# Editing a minibinder against a Micromonospora protein

The target is an endonuclease/exonuclease/phosphatase family protein from Micromonospora, possibly just one domain of it. Its binding site combines strands, neighbouring loops and one face of a helix.

Target sequence: MQPPPGREPVVQARAVASFALGYAAGRPLVVAGDLNTEPDAPGFAEFTRAGLVDALAAARPLPTSPADDPREQIDHVLVSPGLTGADAVAPRGTASDHLPVAVTLTLPPA

Starting binder, 78 residues: MAKPKSPKKLRVYLVETDDGEEYAVAVDENGKPYSYRKELEAFGLRIVNFFKPDKLSPKRRKRAEALVAELLALEAAQ

The two are predicted to dock like this:
């Protein structure tokens, strides 16, 4: 997804957060993907302002892009409160433009 | 009847396949992958990978699951 110039990560973040929260309807939620925003940028802040929690926080910095010289942290796993993340990695050796990301989530009790 | 038991932990993989798309696959403690929305919804979890269509073809799901299986094997070897 290519953001428009200017404030494009904020516009995209609001749209993604709005859809995801509506879909979750109060249930445990995971939002994962290339969100094209760094953790310290205004676009990322829109997700956390909406109530999502950074599941990768303990492993940061966790750059994923470009895969052959990772510098950018634009692939994320965000979760609703009540889920916690641990053991996040971005393993090297991929054939893609972005490193994969993995994180272990502990789900809330049933 | 009773819902499927929810796993206590899931390892979520965000992977990019050779078609340039990213996929989210969740794997339980027994190594079972969940890449279909309805499986996750059955135990109350909602997962959104917002940068692709809601419908993921069976072929693309199999490729994503195969990539995740490779990553699991690499993690176990480390």
């Amino acid at each position: 997804m290519q953001p428009p110039p200017g404030r494009e990560p904020v516009v995209q973040a609001r749209a993604v957060a709005s859809f995801a929260l509506g879909y979750a309807a109060g249930r445990p939620l995971v939002v994962a993907g290339d969100l094209n925003t760094e953790p310290d940028a205004p676009g990322f802040a829109e997700f956390t302002r909406a109530g999502l929690v950074d599941a990768l926080a303990a492993a940061r910095p966790l750059p994923t892009s470009p895969a052959d010289d990772p510098r950018e942290q634009i692939d994320h796993v965000l979760v609703s409160p009540g889920l916690t993340g641990a053991d996040a990695v971005a393993p090297r050796g991929t054939a893609s433009d972005h490193l994969p990301v993995a994180v272990t989530l502990t789900l809330p009790p049933a | 009847m009773a819902k499927p038991k929810s796993p206590k932990k899931l390892r979520v993989y965000l992977v990019e396949t050779d078609d340039g798309e990213e996929y989210a696959v969740a794997v339980d403690e027994n190594g079972k992958p969940y890449s279909y929305r309805k499986e996750l919804e059955a135990f109350g979890l909602r997962i959104v990978n917002f940068f692709k269509p809601d419908k993921l073809s069976p072929k693309r799901r199999k490729r994503a699951e195969a990539l995740v299986a490779e990553l699991l094997a690499l993690e176990a070897a480390q």

All structures and outcomes here are computer predictions, not measurements. Each variant is compared with the template, the best design so far. Edited residues always belong to the binder.

## Variant 1

Q: The edits are phenylalanine in place of Tyr36, leucine in place of Ala42, methionine in place of Ile47 and leucine in place of Val48. The first two make no steady contact; the others, on strand 4, meet target Val30. Do the edits undermine predicted binding?

A: No, they build on it, and this becomes the template. The pose shifts: Leu42 meets target Phe19, Met47 meets target Val16, Phe19 and Ala20, and Leu48 meets target Ala32. Fuller coverage of the hydrophobic helix may explain the gain.

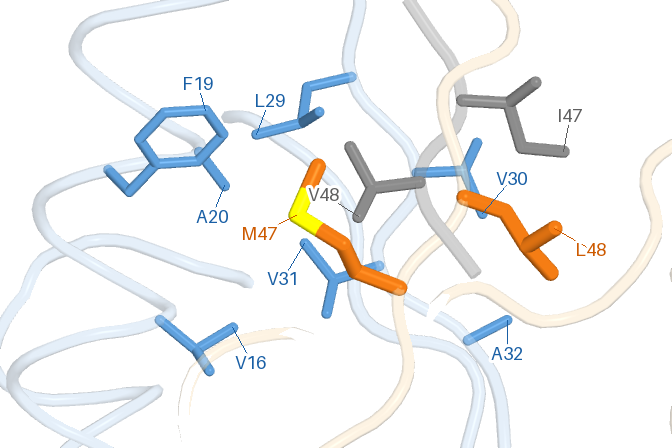
Leu48 and Met47 near target Val16, Phe19 and Ala32, with old side chains gray, new ones orange and target residues blue. Each close-up shows one of several predicted models, with close polar atoms joined by dashes; a bond that most other predictions lack is treated as absent in the text.

## Variant 2

Q: Characterise the effect of isoleucine in place of Leu14, isoleucine in place of Met47 and valine in place of Leu48. Leu14, on strand 1, covers target Ala32 and Gly33.

A: Unfavourable: predicted binding suffers. Ile14 loses target Gly33, and Ile47 loses target Val16 and Phe19. These beta-branched side chains may lack reach.

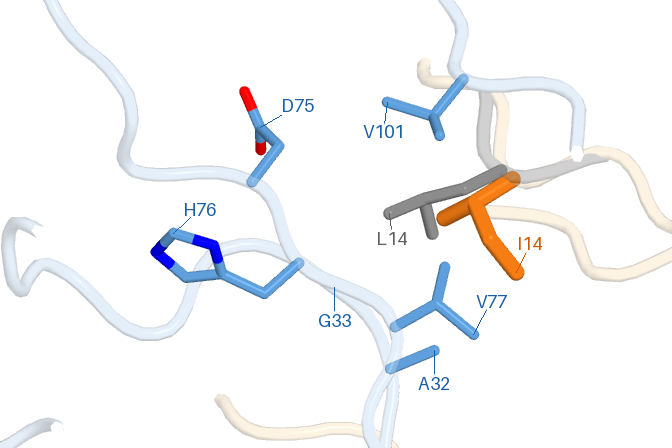
Ile14 near target Ala32 and Gly33.

## Variant 3

Q: Any benefit from phenylalanine in place of Leu14, leucine in place of Glu22, serine in place of Glu41 and glutamate in place of Arg46? Glu22, on strand 2, lies near like-charged target Asp34 and Asp75; Glu41 and Arg46 contribute little contact.

A: None; they are a predicted liability. Phe14 reaches target Val30 and Val77 but leaves Gly33. Its bulk may encourage the accompanying pose shift.

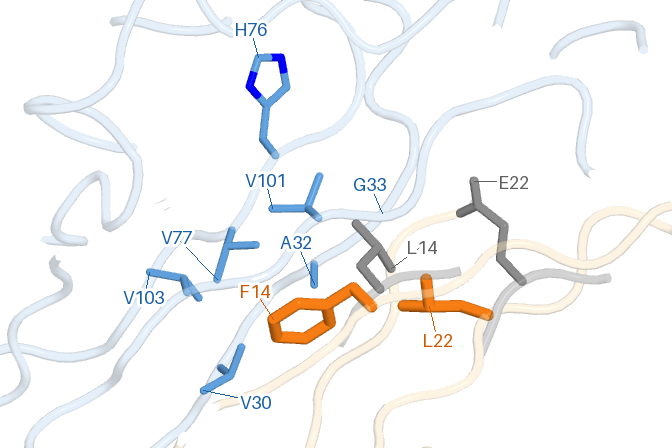
Phe14 and Leu22 near target Val30, Ala32 and Val77.

## Variant 4

Q: Glu16 hydrogen-bonds to target Ser96, Leu45 touches target Gln12, Val16 and Leu35, and Glu75 touches target Val89. What are glutamine in place of Glu16, glutamate in place of Leu45 and alanine in place of Glu75 likely to do to binding?

A: Likely diminish it greatly. Gln16 keeps the hydrogen bonds, but Glu45 and Ala75 lose contact. Charge probably suits Leu45's largely nonpolar surroundings poorly.

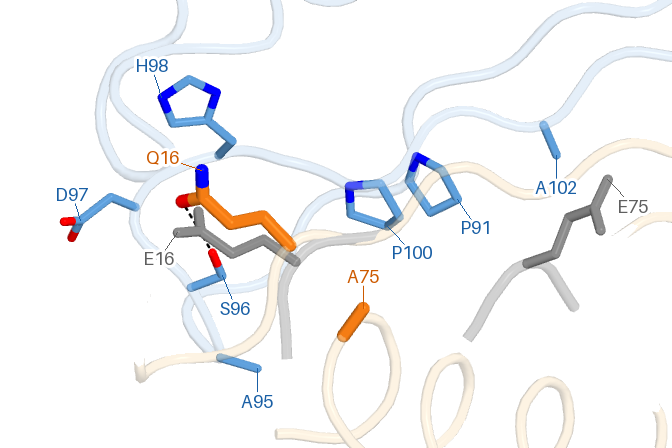
Gln16 and Ala75, with target Ser96 and His98.

## Variant 5

Q: Loop residue Phe50 touches target Val30, and helix residue Leu74 touches target Pro91, Gly93 and Pro100. Do isoleucine in place of Glu22, arginine in place of Leu45, tryptophan in place of Phe50 and asparagine in place of Leu74 undermine predicted binding?

A: Yes, they do. Trp50 finds target Val16, Val31 and Leu35, but Arg45 only grazes the target and Asn74 disengages. Losing both leucines may outweigh the new packing.

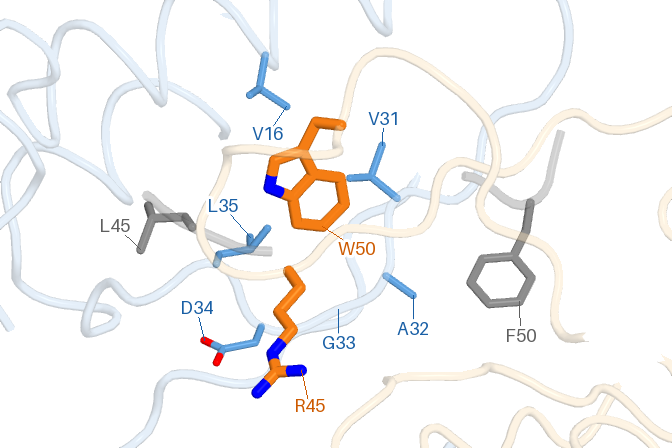
Trp50 and Arg45 near target Val16, Asp34 and Leu35.

## Variant 6

Q: Characterise the effect of tyrosine in place of Arg11, phenylalanine in place of Leu48 and isoleucine in place of Leu74. Arg11, on strand 1, hydrogen-bonds to target Thr104 and the Asp87 backbone.

A: Strongly unfavourable: predicted binding falls sharply. Tyr11 loses both bonds and Ile74 loses contact. Phe48 reaches target Phe19, perhaps displacing binder Leu42 and Phe43 from the helix.

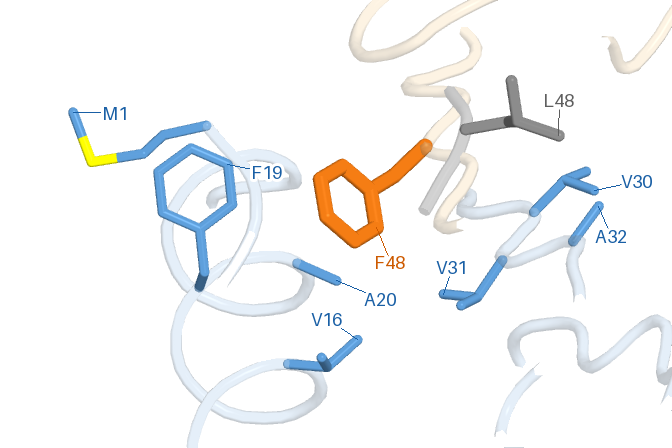
Phe48 near target Phe19, Ala20 and Val31.

## Variant 7

Q: Any benefit from methionine in place of Leu14, asparagine in place of Val15, phenylalanine in place of Leu48 and tyrosine in place of Asn49? Val15 touches target Pro100, and Asn49 touches target Leu29.

A: None; they are a large predicted liability. Met14 adds packing, Asn15 stays on target Pro100 and Tyr49 reaches target Tyr23. The contacts do not readily explain so large a drop.

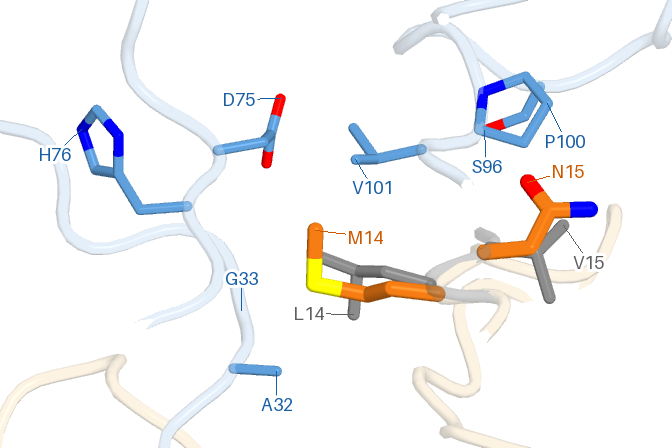
Met14 and Asn15 near target Ala32, Pro100 and Val101.

## Variant 8

Q: What are histidine in place of Asn49, methionine in place of Phe50 and lysine in place of Glu75 likely to do to binding? The originals touch target Leu29, Val30 and Val89, respectively.

A: Likely diminish it. Met50 gains a backbone bond to target Ala32, but Lys75 disengages. In the shifted pose, binder Leu42 and Phe43 lose helix contacts, a plausible cost.

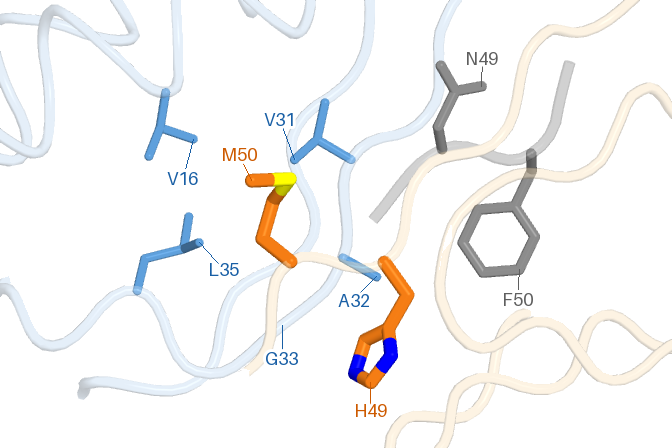
Met50 and His49 near target Val31 and Ala32.

## Variant 9

Q: Pro7 grazes target Leu107, and Lys9 rests on target Thr104. Do asparagine in place of Pro7, glutamate in place of Lys9, glutamate in place of Arg11 and aspartate in place of Glu16 undermine predicted binding?

A: Yes, severely. Asn7 gains a hydrogen bond to target Leu107, but Glu11 hardly makes contact. A carboxylate cannot donate hydrogen bonds as arginine does, which probably contributes.

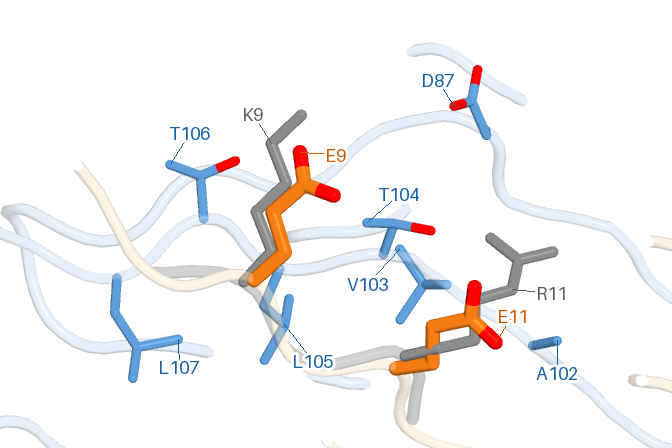
Glu11 and Glu9 near target Asp87 and Thr104.

## Variant 10

Q: Characterise the effect of glutamate in place of Lys9, lysine in place of Arg11 and phenylalanine in place of Leu48. The first two originals touch target Thr104; Leu48 touches target Ala32.

A: Strongly unfavourable: predicted binding drops steeply. Lys11 keeps the charge yet loses both hydrogen bonds, suggesting that arginine's reach and forked tip matter, though the other edits may share responsibility.

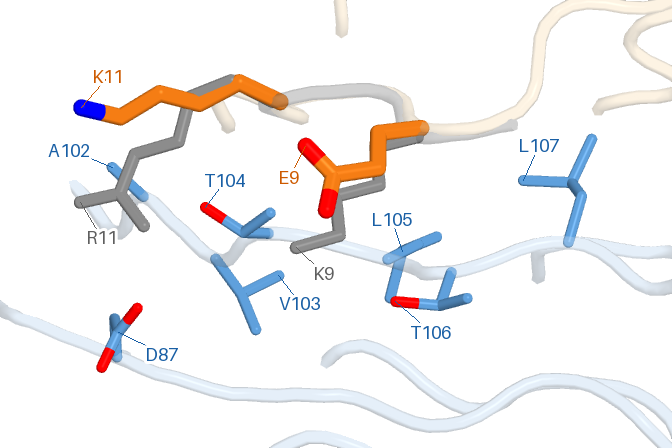
Lys11 and Glu9 near target Asp87 and Thr104.

## Variant 11

Q: Any benefit from serine in place of Lys8, proline in place of Arg46, valine in place of Met47 and valine in place of Leu48? Lys8 pairs its backbone with target Leu107; Met47 covers the target helix.

A: None; predicted binding weakens. Ser8 keeps the pairing, but both valines only brush the target, probably being too short. Pro46 makes no steady contact.

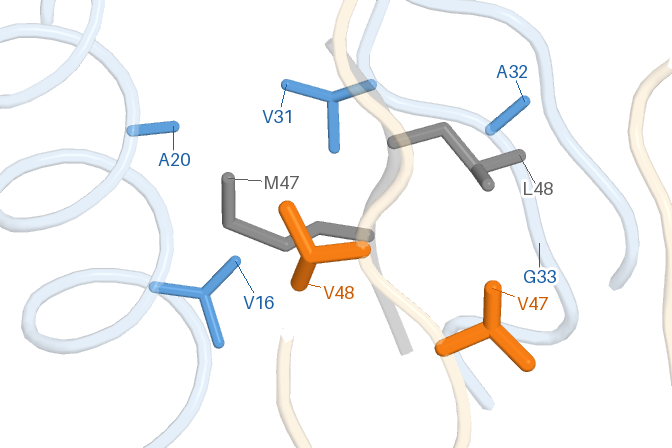
Val47 and Val48 near target Ala20 and Ala32.

## Variant 12

Q: Loop residue Phe43 sits on target Ala15, Val16 and Phe19. What are histidine in place of Arg11, arginine in place of Glu22 and tyrosine in place of Phe43 likely to do to binding?

A: Likely diminish it. Arg22 forms a salt bridge with target Asp75, but His11 loses the bond to target Asp87 and Tyr43 leaves the helix. Its hydroxyl may suit that nonpolar patch poorly.

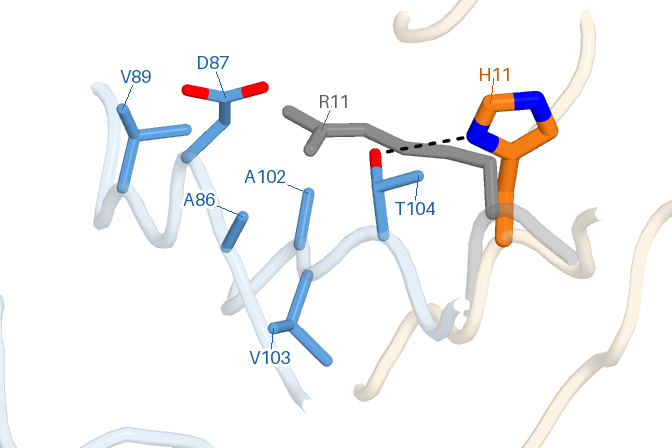
His11 near target Asp87 and Thr104.

## Variant 13

Q: Leu10, on strand 1, rests against target Leu107. Do valine in place of Lys8, valine in place of Leu10, alanine in place of Phe43 and methionine in place of Phe50 undermine predicted binding?

A: Yes, greatly. Val8 touches target Leu107 while Val10 no longer does, and Ala43 abandons the helix. Removing the ring at position 43 may leave a hydrophobic patch uncovered.

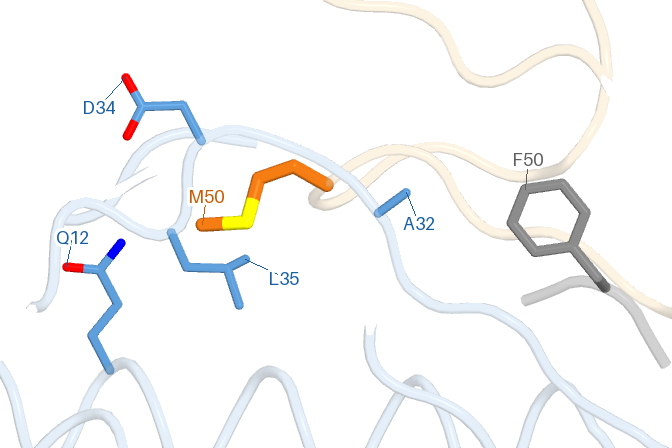
Met50 near target Ala32 and Leu35.

## Variant 14

Q: Characterise the effect of isoleucine in place of Glu16, serine in place of Glu22 and phenylalanine in place of Leu42. Glu16 bonds to target Ser96, and Leu42 touches target Phe19.

A: Unfavourable: predicted binding suffers. Ser22 hydrogen-bonds to the target Asp34 backbone, but Ile16 cannot make a side-chain hydrogen bond and Phe42 loses contact. Either loss could matter.

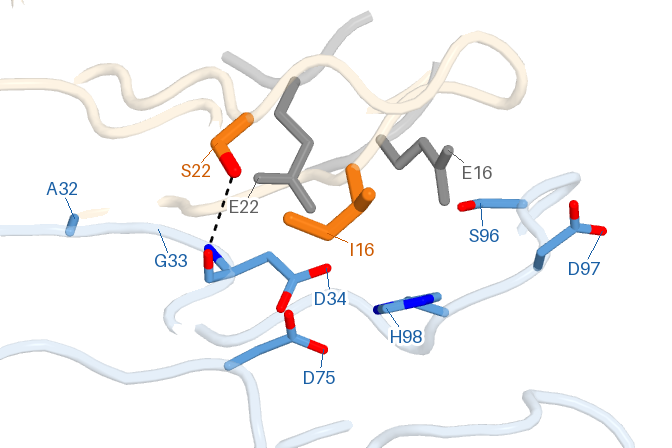
Ile16 and Ser22 near target Asp34, Ser96 and His98.

## Variant 15

Q: Any benefit from alanine in place of Leu10, aspartate in place of Glu16 and glutamate in place of Leu48? The originals touch target Leu107, Ser96 and Ala32, respectively.

A: None; they are a predicted liability. Ala10 and Glu48 lose their packing. Asp16, perhaps too short, holds target Ser96 only through its backbone and lies near like-charged target Asp75.

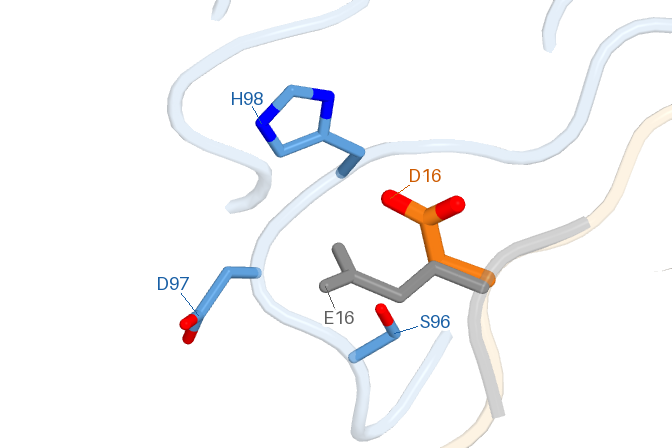
Asp16 near target Ser96, Asp97 and His98.

## Variant 16

Q: What are phenylalanine in place of Pro4, aspartate in place of Glu39 and phenylalanine in place of Arg46 likely to do to binding? Pro4 and Glu39 make no steady contact; Arg46, on strand 4, grazes target Ala32, Asp34 and Leu35.

A: Likely enhance it, so this becomes the template. Phe46 packs against target Ala32 and pairs with its backbone, while Phe4 stays clear and Asp39 brushes target Phe19. Firmer strand pairing is a plausible cause, though no edit is tested alone.

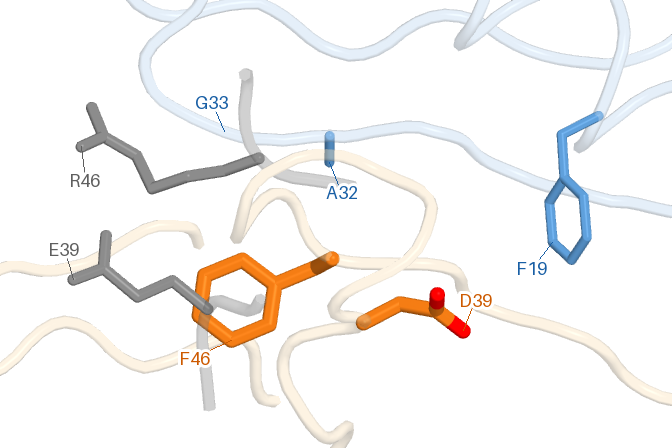
Phe46 and Asp39 near target Ala32 and Phe19.

## What this target wants

Variant 16 is the best design overall, carrying its own edits and those of variant 1: MAKFKSPKKLRVYLVETDDGEEYAVAVDENGKPYSFRKDLELFGLFMLNFFKPDKLSPKRRKRAEALVAELLALEAAQ

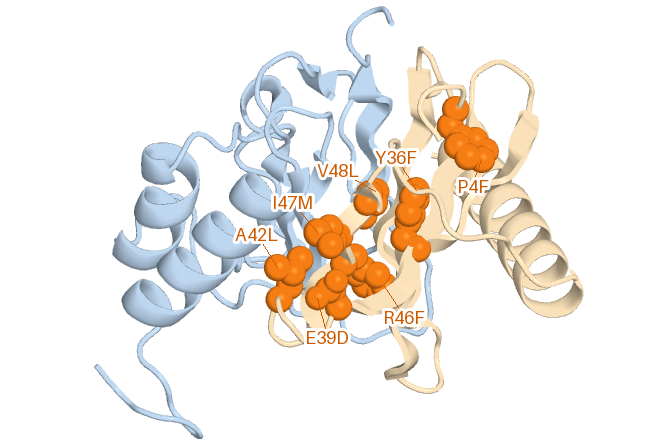
The final complex, target pale blue and binder pale orange, with side chains changed from the start as orange spheres.

The predictions favour two backbone pairings: binder residues 8 to 14 along target Val101 to Leu107, and binder Phe46 and Leu48 along target Ala32 and Val30. Strand 1 does best with Arg11 bonding to target Asp87 and Thr104, Glu16 reaching target Ser96, and leucine at positions 10 and 14.

Hydrophobic side chains are favoured at binder Leu42, Phe43, Leu45 and Met47, around the target helix, and at Leu74, beside target Pro91.

The models argue against replacing Arg11, placing charge at position 45, shrinking Phe43 or Met47, or putting phenylalanine at 48. Removing Glu22's apparent charge repulsion never yields a better variant. Because every variant combines edits, these preferences remain inferences.